Scientist: The target is a transporter from Enterobacterales, possibly just one domain of it: MLSVRSFFAAAEGLFTDLESRIKGKRIVVLKWDAVPVLDAGGLDAFQRFVKRLPEGCELRISNLEFQPLRTMARAGIKPIPGRLTFFPNRTAALADLIS

The starting binder is a nanobody: QLQLVESGGGLVQAGGSMRLSCAASGSVSNEIMGWHRQAPGKQRELVALIISYLNLPDDSVKGRFTISRDNTKNTVYLQMNSLKVEDTAVYYCARIVTFGDGADYWGQGTQVTVSS

Where do they meet?

Colleague: All structures and binding effects here are computed predictions, not experimental measurements. The site spans a target helix bearing F66, L69, R70 and A73, a loop running through K78 and P81, and a strand from T85 to F87. The nanobody's CDR2 lies against the strand and helix, CDR1 reaches the loop and helix, and CDR3 and framework residue L46 also meet the helix. Numbering is sequential along each chain, not an antibody scheme.

Scientist: What does T98P in CDR3 do?

Colleague: Predicted affinity increases, and this variant becomes the incumbent, the design that further substitutions build on. Threonine only grazes target R74, whereas proline rests against target G76. Glycine leaves its backbone accessible, which may suit a compact ring, and proline may also steady CDR3.

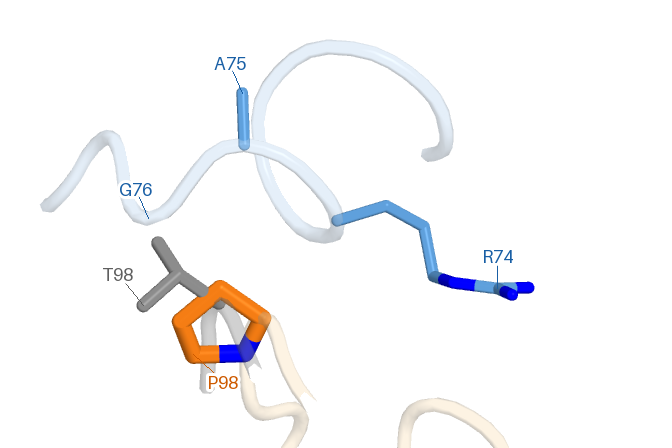
T98P is shown near target R74, A75 and G76, with the old side chain gray, the new one orange and target residues blue. These views use one predicted model apiece and draw its polar contacts as dashes; the text counts only contacts that most of the models share.

Scientist: And I51W, in CDR2?

Colleague: It is expected to be a much weaker binder, so I51 stays. Isoleucine sits against a hydrophobic patch formed by target L69, P79 and F86. With tryptophan, the nanobody cannot be placed reliably on the target. The indole is probably too large for that space.

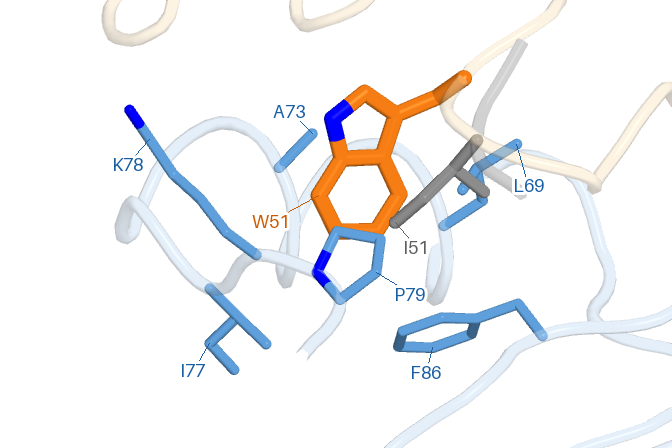
I51W is shown with target L69, P79 and F86.

Scientist: How does N30Q in CDR1 fare?

Colleague: Predicted binding is essentially unchanged, and the incumbent keeps N30. Both amide side chains lean on target P81, so the extra methylene seems to offer nothing new.

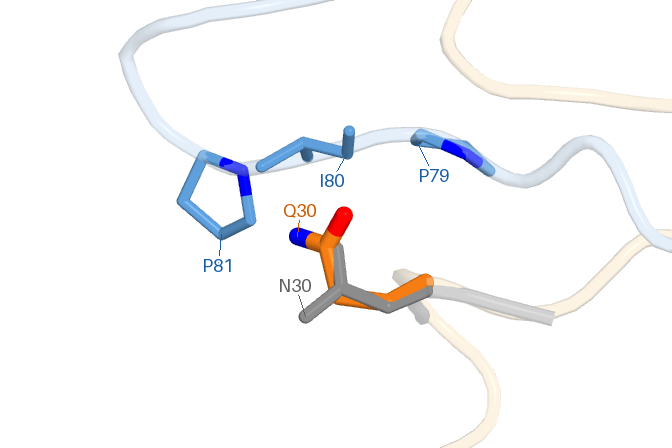
N30Q is shown beside target P79, I80 and P81.

Scientist: What about P57A in CDR2?

Colleague: It comes out ahead in the prediction and joins T98P in the incumbent. Either residue only brushes target F66, so the contacts do not explain the gain. Perhaps removing proline's backbone constraint lets the neighboring binder residues settle better.

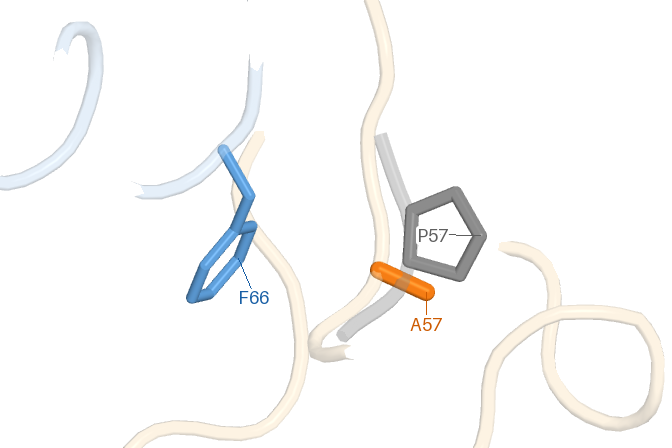
P57A is shown near target F66.

Scientist: Staying in CDR2, what does L54M do?

Colleague: Predicted binding is reduced, and leucine is retained. It nestles among target L64, F86, F87 and P88. Methionine keeps those partners and also reaches target L69, but its flexible chain may fit this nonpolar hollow less snugly or cost more to hold still.

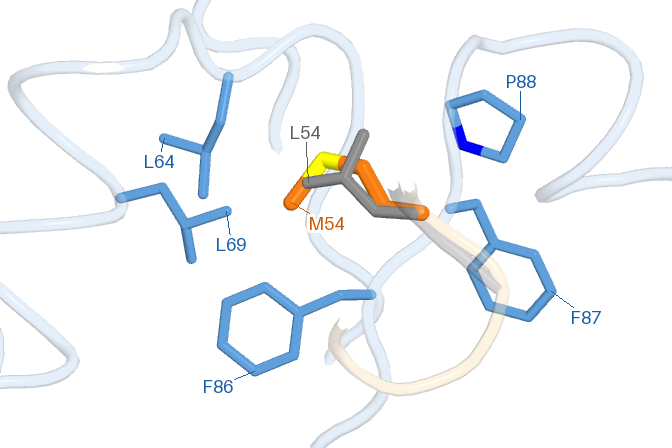
L54M is shown among target L64, L69, F86, F87 and P88.

Scientist: What happens with P98E/D101I in CDR3?

Colleague: Predicted affinity decreases sharply, so neither is kept. In the incumbent, P98 touches target A75 and G76, while glutamate retains only G76. D101 skims target R74, but isoleucine finds no lasting partner, and binder N30 loses target P81. Losing proline's rigidity or a negative charge near the arginine could matter, but the effects cannot be separated here.

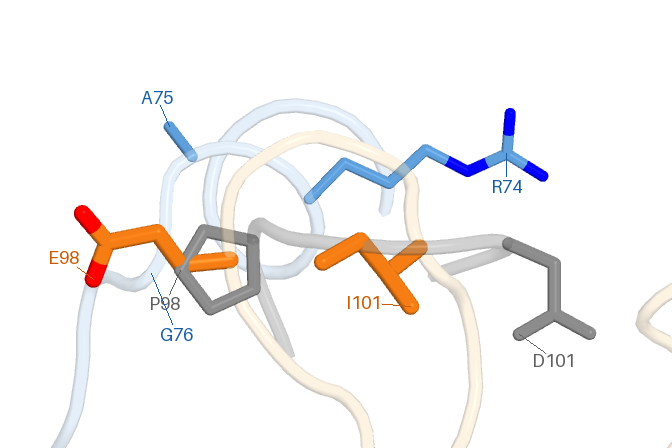
P98E/D101I is shown with target R74, A75 and G76.

Scientist: And I32S in CDR1?

Colleague: This variant is predicted to bind more weakly and is set aside. Isoleucine presses on target A73, whereas serine only grazes A73 and I77. Binder L49 trades target F66 for A73, binder L54 gains target L69, and binder R95 comes close to target K78. Lost nonpolar contact and repulsion between those positive charges are plausible causes.

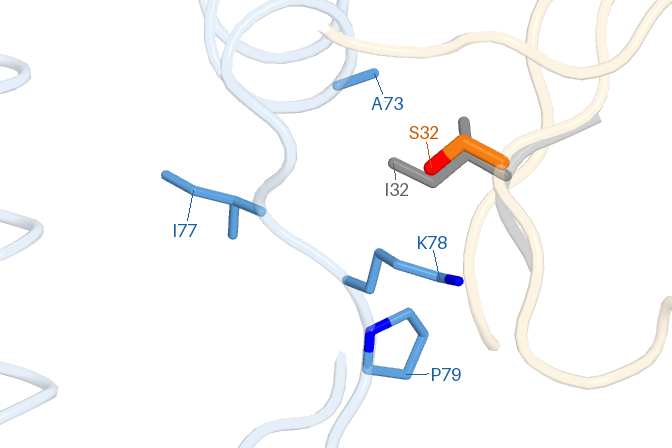
I32S is shown near target A73, I77, K78 and P79.

Scientist: How about I51W/L54W, both in CDR2?

Colleague: It comes out far behind in the prediction, and the incumbent stands. The original side chains cover the hydrophobic surface around target F86, but with both tryptophans no dependable binding arrangement emerges. Crowding is likely. Since I51W does this alone, we learn little about L54W itself.

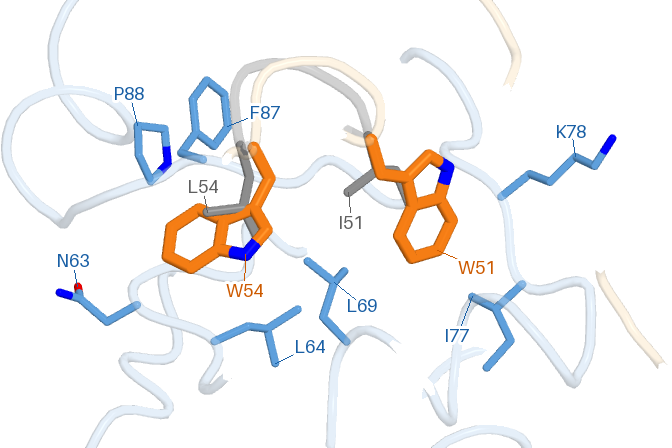
I51W/L54W is shown with target L64, L69, I77, K78, F87 and P88.

Scientist: What does A57W do in that loop?

Colleague: Predicted affinity decreases, so alanine remains. Despite its size, tryptophan makes only the same glancing contact with target F66. Over in CDR3, F99 gains a backbone hydrogen bond with target R74, while P98 loses target A75. The cause is unclear, though the large ring seems to find little to cover.

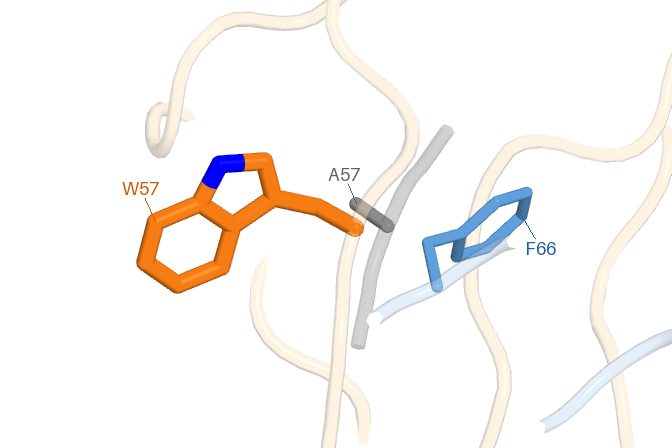
A57W is shown beside target F66.

Scientist: And L54F, also in CDR2?

Colleague: It is predicted to bind much more weakly and is dropped. Phenylalanine keeps leucine's partners and adds target L69, and binder I96 gains target R74. However, binder N30 and S52 lose their contacts with target P81 and T85, respectively. The rigid ring may fit only by shifting the rest of the interface.

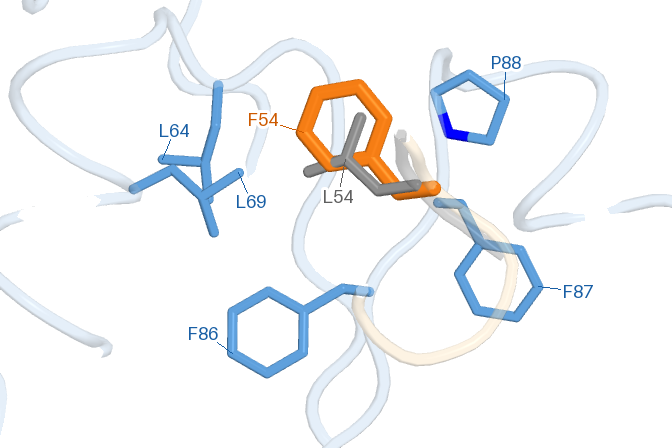
L54F is shown among target L64, L69, F86, F87 and P88.

Scientist: Back in CDR1, what about I32Y?

Colleague: Predicted binding is about the same, so I32 stays. Tyrosine keeps target A73, adds L69, I77 and K78, and hydrogen-bonds to the I77 backbone. Binder L54 also gains target L69. Meanwhile, binder N30, L49 and S52 lose target P81, F66 and T85, respectively. The local gains appear to be offset by those losses.

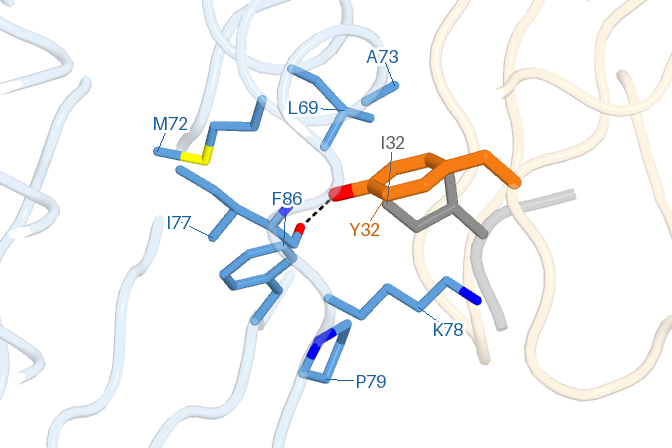
I32Y is shown with target L69, A73, I77 and K78.

Scientist: How does E31D/L54I, spanning CDR1 and CDR2, compare?

Colleague: Predicted binding is greatly reduced, and neither substitution is adopted. Aspartate preserves glutamate's salt bridge to target K78. Isoleucine keeps leucine's partners and adds target L69, while binder S52 loses target T85. A shorter acid or branching nearer the backbone might strain the fit, but neither is tested alone.

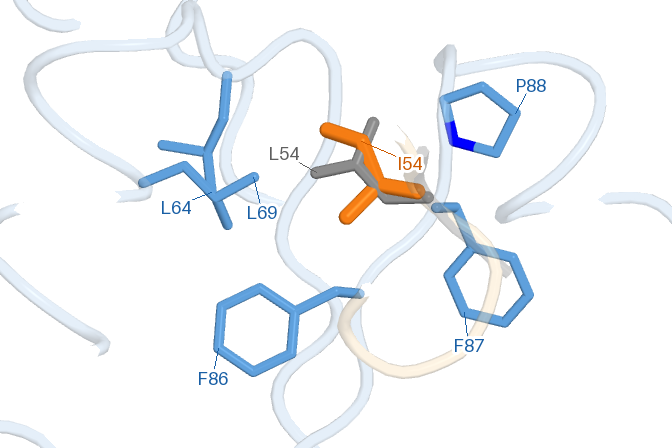
L54I is shown near target L64, L69, F86, F87 and P88.

Scientist: What is the effect of S52M in CDR2?

Colleague: It is expected to be a far weaker binder, so serine stays. Serine lies against target T85 and F86 and hydrogen-bonds to the F86 backbone. Methionine touches both and adds target P79, but forfeits that bond. Binder N30 also loses target P81, and binder Y53 loses target T85. A small hydroxyl group probably suits this strand edge, where polar backbone atoms need a partner.

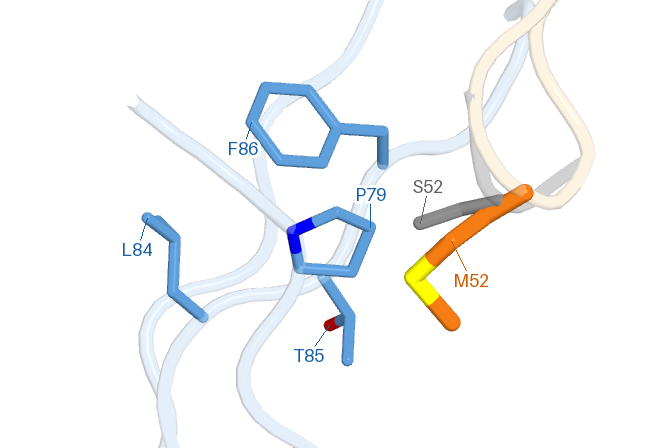
S52M is shown with target P79, L84, T85 and F86.

Scientist: And I96W in CDR3?

Colleague: It comes out behind in the prediction and is not carried forward. Isoleucine rests on target A73, and tryptophan extends that contact to R74. Yet binder L49 loses target F66 and binder P98 loses target A75, suggesting that the added bulk disturbs how the nanobody sits along the helix.

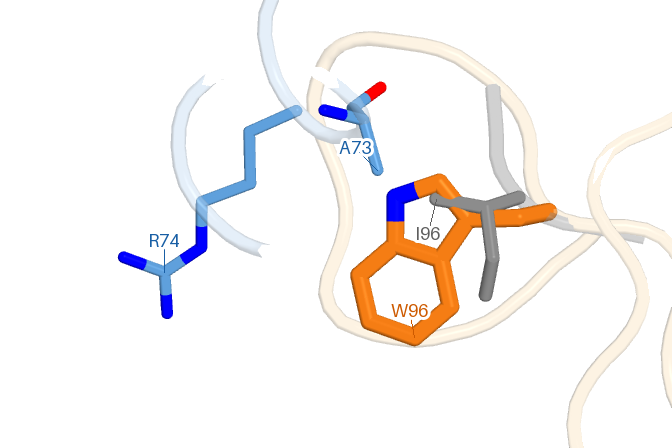
I96W is shown beside target A73 and R74.

Scientist: What about I51K in CDR2?

Colleague: Predicted affinity decreases steeply, leaving the incumbent in place. Isoleucine's contacts with target L69, P79 and F86 give way to a complex too uncertain to interpret. Burying lysine's charge against that nonpolar patch would probably cost it its surrounding water with little compensation.

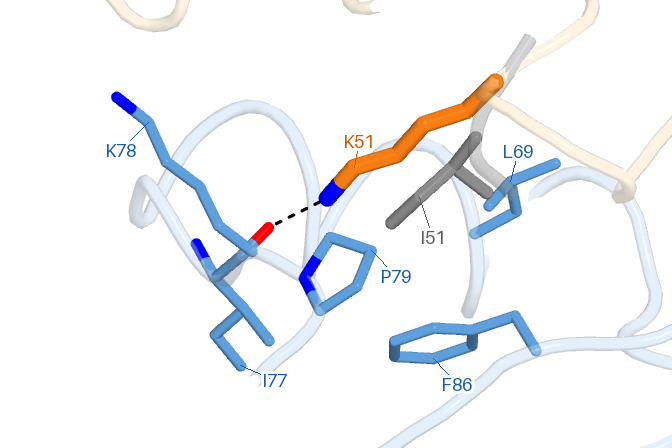
I51K is shown with target L69, I77, K78, P79 and F86.

Scientist: How does D58M in CDR2 turn out?

Colleague: It is predicted to bind more weakly, so aspartate is retained. Both side chains lie against target F66, and the contacts leave the difference unexplained. The negative charge might complement nearby target R70, although no salt bridge is predicted.

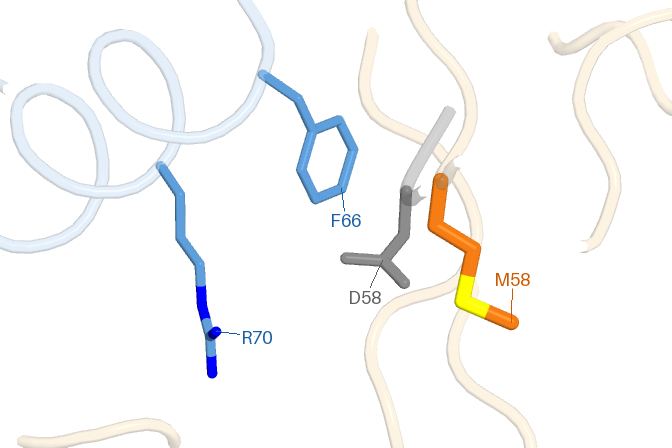
D58M is shown near target F66 and R70.

Scientist: And I51V/N55P, in the same loop?

Colleague: Predicted binding is improved, and both substitutions enter the incumbent. Valine keeps isoleucine's contacts with target L69, P79 and F86 using less bulk. Neither asparagine nor proline at binder position 55 steadily touches the target, and binder P98 loses target A75. Valine may fit more easily, or proline may help preshape the loop, but neither can be credited alone.

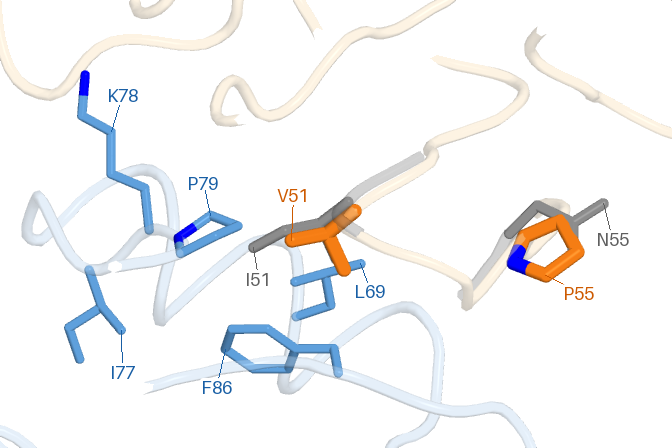
I51V/N55P is shown with target L69, P79 and F86.

Scientist: What does L56M/D58L do in CDR2?

Colleague: It comes out far behind in the prediction, and both are rejected. Methionine keeps L56's contacts with target E65, F66 and L69 and adds L64. Leucine at binder position 58 only skims target F66, where aspartate sits firmly, and binder L49 loses target F66 and R70. The pair seems to loosen the fit on the helix. D58M already hints that replacing the aspartate is costly, but the share due to L56M is unknown.

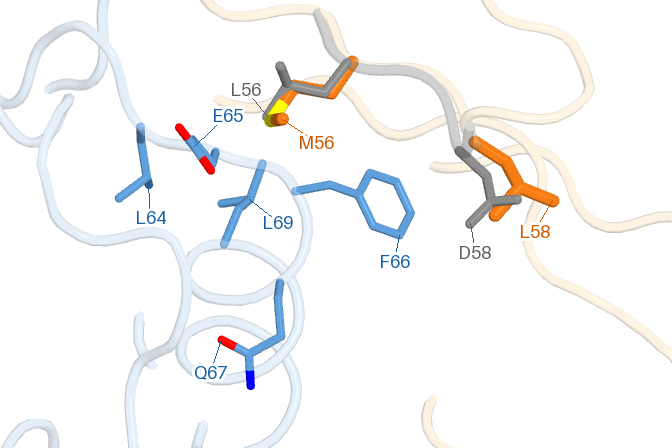
L56M/D58L is shown with target L64, E65, F66, Q67 and L69.

Scientist: Which design is best overall?

Colleague: The I51V/N55P/P57A/T98P variant, which has a confidently modelled interface and is predicted to bind far more tightly than the start. Its sequence is: QLQLVESGGGLVQAGGSMRLSCAASGSVSNEIMGWHRQAPGKQRELVALIVSYLPLADDSVKGRFTISRDNTKNTVYLQMNSLKVEDTAVYYCARIVPFGDGADYWGQGTQVTVSS

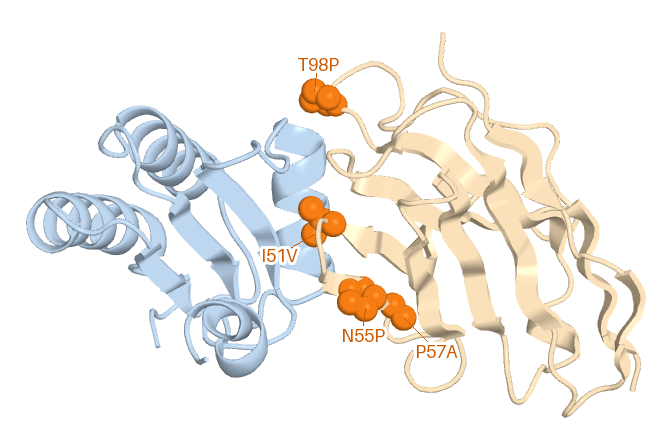
The whole final complex is shown with the target pale blue, the binder pale orange and the I51V/N55P/P57A/T98P side chains as orange spheres.

Scientist: So what does this target want from a binder?

Colleague: The predictions favor a closely fitted, largely hydrophobic CDR2. That means a modest aliphatic residue, valine or isoleucine, at binder position 51 against target L69, P79 and F86, and leucine at 54 against target L64, F86, F87 and P88. Small, polar S52 and the backbone of Y53 on the binder supply hydrogen bonds to target F86. Binder L46, L49, L56 and D58 surround target F66, with aspartate preferred to methionine at 58.

Around that core, the favored binder keeps E31 paired with target K78, a side chain with substantial nonpolar surface at 32, and isoleucine at 96 against target A73. It has proline at 98 beside target G76 and alanine at 57. Proline at 55 is supported only together with V51.

The predictions argue against great bulk or positive charge at binder position 51, methionine at 52, methionine or phenylalanine at 54, serine at 32, and tryptophan at 57 or 96. Larger side chains often reach additional target residues here without improving predicted binding, so each new contact is best weighed against what the rest of the interface loses.